The target is Polyamine-modulated factor 1.

Target sequence: MEAEAVPSTSGVSSGSEQPGAAETPGRLLIFNTLVDKFLEGLVDAGSYQRFARCYKKFYKLQPELTRGIYDQFVAQLHSSIKAEIQEIKEEGNLEALLDSLDKMEKEATTETEIPW

Starting minibinder: MSSEELRRRLRERLRRAAEDPNITLHEYIREVLLVMAEADKGMSAEEYVEFLVEIMADAVGEVHIRTGGSPEEGEELKRRKLREWKKAMREFMQ

Here is the predicted structure of the unmutated complex.
């Protein structure tokens, strides 16, 4: 009889339980995450409504083309603001400052836990 | 200077920027980013997140108003973003 008798262990790697490995994010990661969320919120706030009002004639004639132009404008604005964020990080030495604050907070916690 | 006094000064700085009739949208956004970069002396990481989320939500609401939204729409957007970001960051910090 045929019998390819190689049973493939479909070994389910059971890394399914996610322990609460509580790894507190560092301040730089927190800052970068929130800046990204802020940029997304600014795009939502700086609305297509205002853009369409400024280009009202095109909007009435070609609504889908107007939306496409808005999307390109938003992408270019987003890139420009990202560049400003990078300049702020470099001018203020922000990465080193936030790393230093994380180190100080960690050392303070350790000292509190070690009785004298 | 206490972290509470620092937060008060930074909020006042942003309020003045928002009230400046000559400030451009990009200049206002830059002020918000600068305040985000200057925040955190004497704050825990959790306090830092809460402060940043609050000033970001205020700024998004103000931008909406400056781009043609009503004050009521700006306040609604601010409150929605505050809830959304508090939830997201609570999960992120855990």

Every structure and binding effect here is computed from modelled interfaces rather than measured.

## Candidate 1: position 89

We begin on the binder's fourth helix with Met89 to Gln. The methionine rests against the target's Leu34 and Lys37. This variant is predicted to behave as a compromised binder, so the starting design remains our incumbent, the best so far. Gln89 finds no steady partner, and binder Trp85 loses target Phe38. A polar amide probably makes a poor substitute for methionine against leucine.

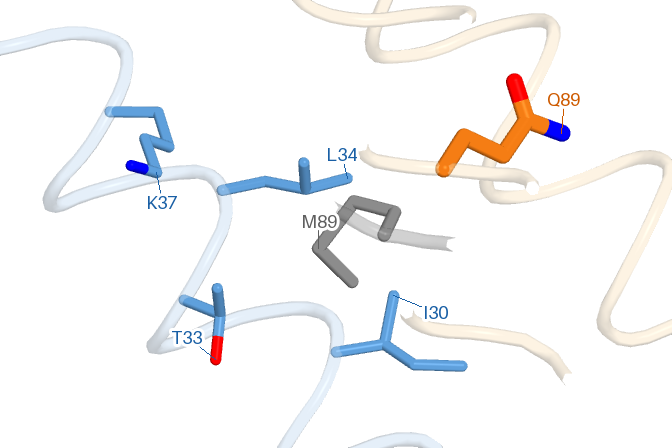
Met89 to Gln, with the old side chain gray, the new one orange, and target Ile30, Thr33, Leu34 and Lys37 blue. Throughout, dashed lines are the polar contacts of just the one model drawn; the description keeps to bonds found in a majority of the models.

## Candidate 2: positions 59, 60 and 92

Now take Ala59 to Leu, Val60 to Gly and Phe92 to Val. On the target, Ala59 touches Phe38, Val60 touches Phe38 and Gly41, and Phe92 covers Pro25, Leu29 and Ile30. In this binder, the combination sharply reduces predicted binding, and we drop it. The complex cannot be modelled reliably. Crowding at position 59, a helix loosened by glycine or lost surface at 92 could each contribute.

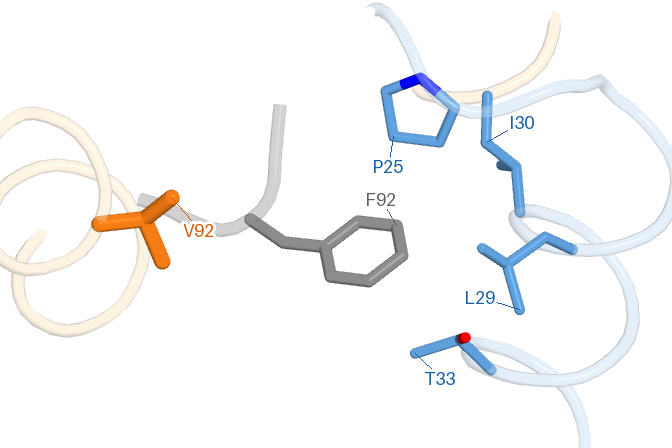
Phe92 to Val, laid onto the earlier design's pose, beside target Pro25, Leu29, Ile30 and Thr33.

## Candidate 3: positions 26 and 92

Here we pair His26 to Met with Phe92 to Leu. His26, on the second helix, contacts target Leu77, while Phe92 covers target Pro25, Leu29 and Ile30. Relative to the incumbent, the pair seems to favor complex formation in the models, and both replacements carry forward. Met26 reaches target Ile81 as well as Leu77, and Leu92 settles against target Pro25 and Thr33. Methionine plausibly suits its aliphatic neighbors better than histidine does, though neither replacement can be credited alone.

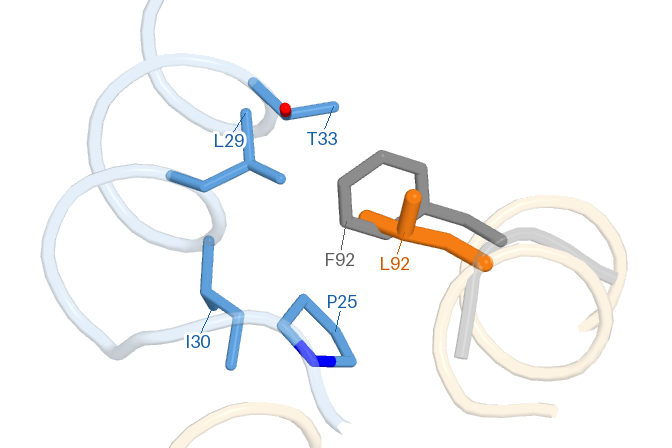
Phe92 to Leu among target Pro25, Leu29, Ile30 and Thr33.

## Candidate 4: positions 89 and 93

Next come Met89 to Leu and Met93 to Leu, a turn apart on the fourth helix. In the incumbent, Met89 touches target Ile30 and Leu34, and Met93 touches target Pro25 and Ile30. Introduced together, they are a predicted setback for binding, so the methionines stay. Leu89 retains only Leu34, Leu93 merely grazes its partners, and binder Asp40 loses target Leu101. Branched leucine may lack the reach needed here.

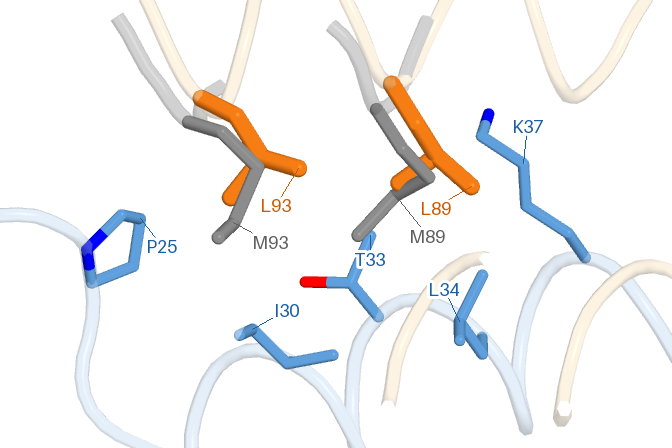
Met89 to Leu and Met93 to Leu, facing target Pro25, Ile30, Thr33, Leu34 and Lys37.

## Candidate 5: position 56

On the third helix, consider Met56 to Glu. The methionine lies against target Leu34 and Phe38. The variant is predicted to be a severely compromised binder and is set aside. No trustworthy pose emerges, but the likely problem is the cost of burying a negative charge against hydrophobic side chains.

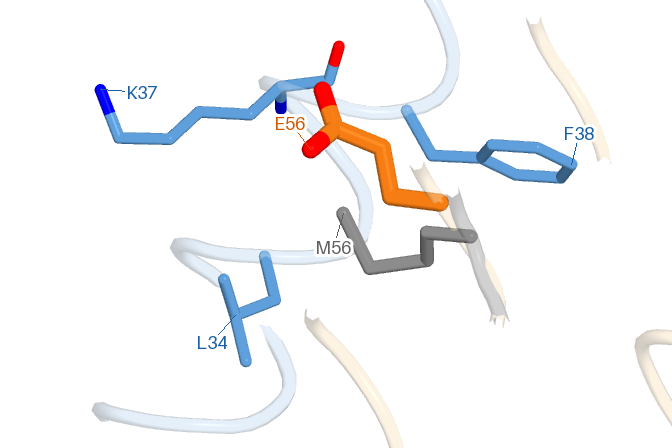
Met56 to Glu, superimposed on the earlier design's pose, with target Leu34, Lys37 and Phe38.

## Candidate 6: position 93

Near the binder's C-terminus we have Met93 to Phe, where the methionine contacts target Pro25 and Ile30. In this binder, the replacement does not appreciably alter predicted binding, and the incumbent stands. The ring keeps those partners and adds target Thr24, while hydrogen bonds rearrange around binder His64 and Thr67. Phenylalanine may supply the reach that leucine seems to lack.

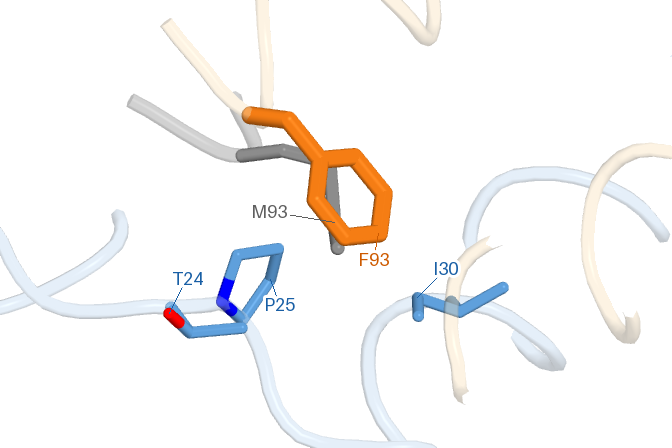
Met93 to Phe beside target Thr24, Pro25 and Ile30.

## Candidate 7: position 49

What about Val49 to Glu? This valine, early in the third helix, leans on target Ile30. Relative to the incumbent, the replacement seems to leave modelled complex formation unaffected, so we keep valine. Glu49 still touches Ile30. Binder Ala45 gains contact with target Arg27, while binder His64, Lys81 and Met93 lose some packing. Perhaps glutamate can lay its carbon stem against the target here and leave its charge in water.

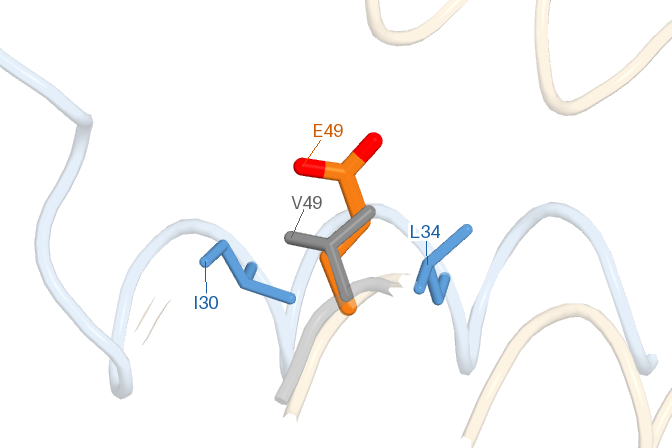
Val49 to Glu near target Ile30 and Leu34.

## Candidate 8: positions 30 and 37

On the second helix, we combine Arg30 to His with Ala37 to Phe. Arg30 forms a salt bridge with target Glu84, and Ala37 touches target Leu94. Introduced into this binder, the pair is a setback for computed binding and is not kept. His30 offers Glu84 a hydrogen bond in place of the bridge, and Phe37 meets target Gly92 instead of Leu94. Binder Asp40 shifts from target Leu101 to Arg27. Weaker charge pairing, an awkwardly large ring or both may be responsible.

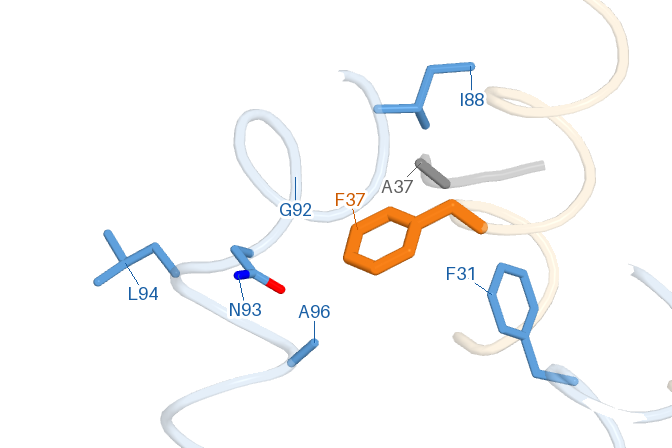
Ala37 to Phe, with target residues including Phe31, Ile88, Gly92 and Leu94.

## Candidate 9: positions 36 and 56

Now we look at Met36 to Phe with Met56 to Tyr. Met36, on the second helix, touches target Val35, and Met56 touches target Leu34 and Phe38. In the prediction, this variant behaves as a greatly compromised binder, and the incumbent stays. Its placement on the target is too uncertain to read contacts from. Rigid rings may not fit where flexible methionines do, though we cannot say which replacement matters more.

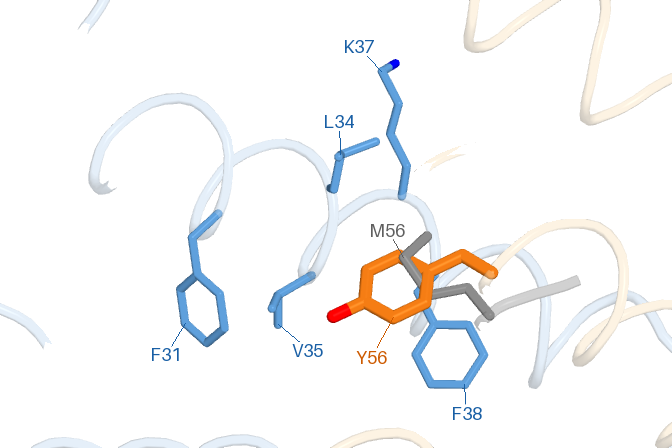
Met56 to Tyr, laid onto the earlier design's pose, with target Phe31, Leu34, Val35, Lys37 and Phe38.

## Candidate 10: positions 45 and 48

At the start of the binder's third helix come Ala45 to Lys and Tyr48 to Ile. The alanine's backbone hydrogen-bonds to target Glu105, and Tyr48 lies against target Arg27 and Ile30. In this binder, the pair boosts predicted binding, giving us a new incumbent.

On the target, Lys45 runs along Gly26 and Arg27, hydrogen-bonds to the Pro25 backbone and forms a salt bridge with Asp102. Ile48 retains Arg27. Binder Ala37 and Asp40 gain target Phe31 while leaving Leu94 and Leu101, respectively. Lysine's reach and the smaller neighbor may together let this end seat better.

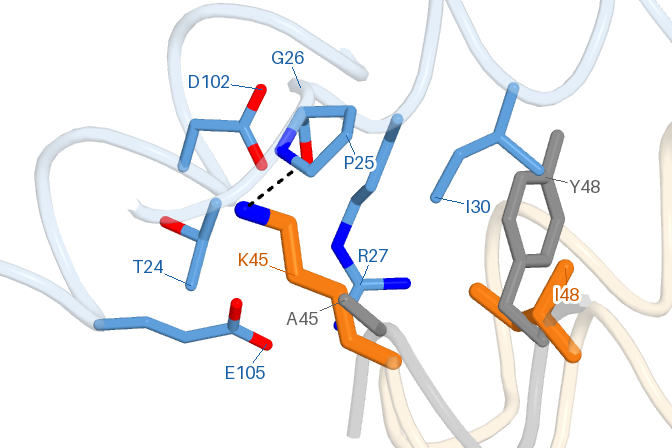
Ala45 to Lys and Tyr48 to Ile, with target residues including Pro25, Arg27, Ile30, Asp102 and Glu105.

## Candidate 11: position 40

Next is Asp40 to Ala, late in the second helix. The aspartate sits against target Phe31 and Leu98, and its backbone hydrogen-bonds to target Arg27. Relative to the incumbent, the replacement is predicted to favor complex formation, and we carry it forward. Ala40 keeps the hydrophobic partners and binder Met36 gains target Phe38, although the backbone bond and Lys45's salt bridge disappear. The likely benefit is removing a charge from nonpolar surroundings.

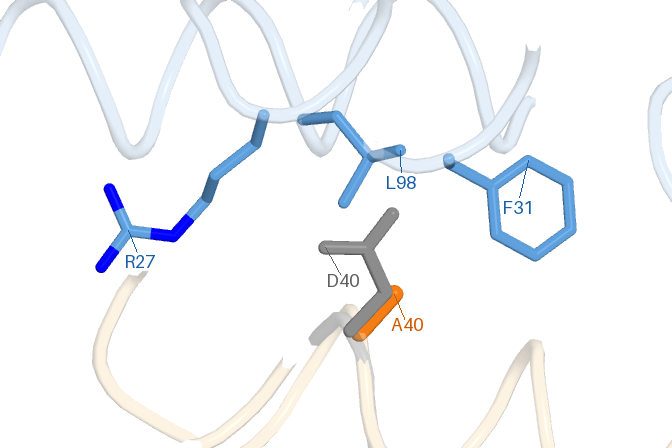
Asp40 to Ala beside target Arg27, Phe31 and Leu98.

## Candidate 12: position 67

At the far end of the third helix we have Thr67 to Leu. The threonine's backbone hydrogen-bonds to target Arg50. Introduced into this binder, leucine is a neutral change for predicted binding and is not adopted. It only brushes target Ala45, Gly46, Cys54 and Phe73, while binder Glu73 gains a salt bridge to target Arg53. These gains may roughly offset the lost hydrogen bond.

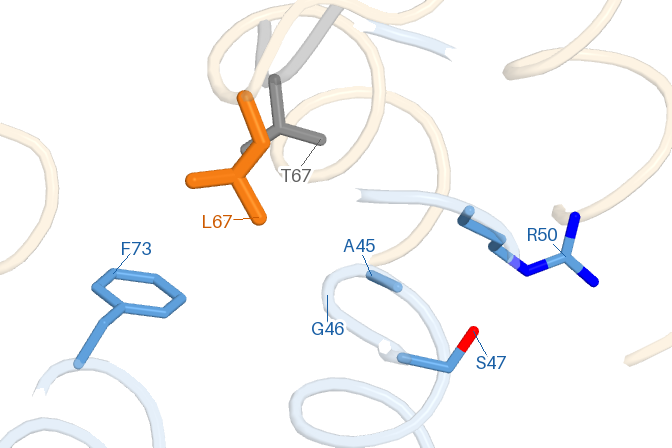
Thr67 to Leu near target Ala45, Gly46, Ser47, Arg50 and Phe73.

## Candidate 13: positions 48 and 81

Consider Ile48 to Met with Lys81 to Arg. Ile48 touches target Arg27, and Lys81, on the fourth helix, forms a salt bridge with target Asp44. The variant is expected to behave much like the incumbent, which we retain. Met48 moves to target Ile30 and Phe31, Arg81 preserves the bridge, and contacts shift elsewhere. Each replacement keeps its position's chemical character, which may explain the tie.

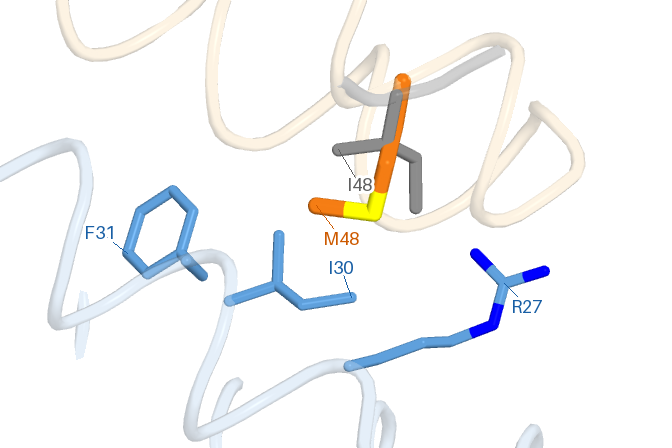
Ile48 to Met among target Arg27, Ile30 and Phe31.

## Candidate 14: positions 63, 64 and 67

Here the third helix receives Val63 to Ala, His64 to Leu and Thr67 to Leu. On the target, Val63 touches Leu42 and Ala45, His64 contacts Ala45 and hydrogen-bonds to its backbone, and Thr67's backbone bonds to Arg50. In this binder, the combination boosts computed binding, and all three replacements join the incumbent.

Ala63 makes only glancing contact, but Leu64 lies against target Ala45 and Arg50, and Leu67 also meets that alanine. Binder Glu73 again pairs with target Arg53. Since Leu67 and that bridge bring no net gain in candidate 12, the neighboring replacements probably matter, perhaps by letting a nonpolar face settle closer.

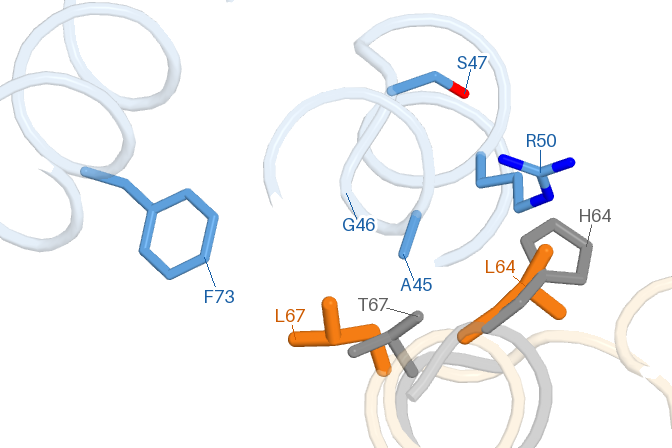
Thr67 to Leu and His64 to Leu, facing target Ala45, Gly46, Ser47, Arg50 and Phe73.

## Candidate 15: positions 30 and 81

Now we exchange basic residues, with Arg30 to Lys and Lys81 to Arg. The originals form salt bridges with target Glu84 and Asp44, respectively. Relative to the incumbent, the exchange seems to leave predicted complex formation unaffected, and we pass over it. Lys30 touches Glu84 without bridging, while Arg81 keeps its bridge. Binder Leu64 loses target Ala45, and binder Trp85 loses target Phe38. The contacts do not explain why these losses cost so little.

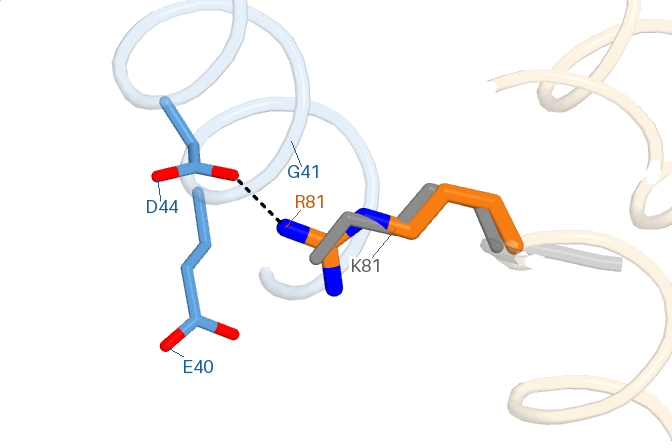
Lys81 to Arg beside target Glu40, Gly41 and Asp44.

## Candidate 16: positions 30 and 52

This candidate joins Arg30 to Lys with Leu52 to Met. Arg30 pairs with target Glu84, and Leu52, on the third helix, touches target Leu34. Introduced together, they are neutral for modelled binding, so the incumbent holds. Lys30 keeps the salt bridge this time, and Met52 adds target Phe31. Meanwhile binder Ala37 loses Phe31 and binder Val49 loses target Ile30, suggesting that packing is simply redistributed.

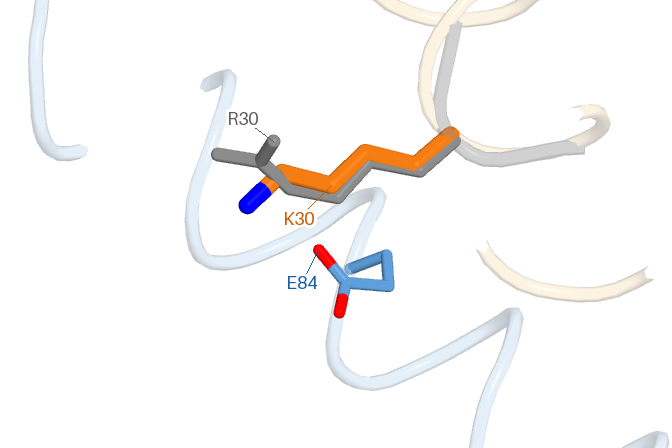
Arg30 to Lys opposite target Glu84.

## What the predictions favor

The best design overall is candidate 14: MSSEELRRRLRERLRRAAEDPNITLMEYIREVLLVMAEAAKGMSKEEIVEFLVEIMADAVGEALIRLGGSPEEGEELKRRKLREWKKAMRELMQ

It carries His26 to Met, Asp40 to Ala, Ala45 to Lys, Tyr48 to Ile, Val63 to Ala, His64 to Leu, Thr67 to Leu and Phe92 to Leu. It is predicted to bind far better than the start, with a confidently modelled interface.

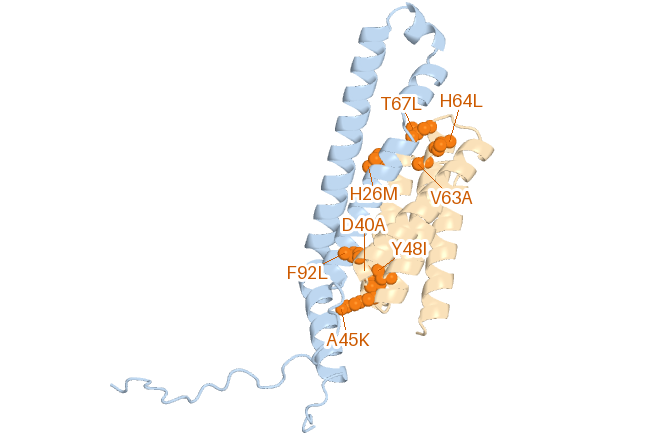
The whole final complex, with the target pale blue, the binder pale orange and side chains that differ from the start as orange spheres.

So what does this target want? The predictions favor a hydrophobic face over its Phe31, Leu34 and Phe38, built around flexible methionines at binder positions 36, 56 and 89, with Val60, Trp85 and small alanines at 37, 40 and 59. Binder Met26, Ile29 and Leu33 extend that face over target Ile81 and Ile85.

Around target Pro25 and Arg27, the favored binder has Lys45, an aliphatic residue at 48, Leu92, and methionine or phenylalanine at 93. Near target Ala45, it has Ala63, Leu64 and Leu67 as a set. Basic residues at binder positions 30 and 81 face target Glu84 and Asp44, and either lysine or arginine appears to serve.

The predictions argue against acidic side chains at binder positions 40 and 56 and glutamine at 89, although glutamate is tolerated at 49. More tentatively, because these replacements come in groups, they discourage added bulk at 36, 37, 56 and 59, glycine at 60, valine at 92, histidine at 30, and shorter, branched side chains at 89 and 93.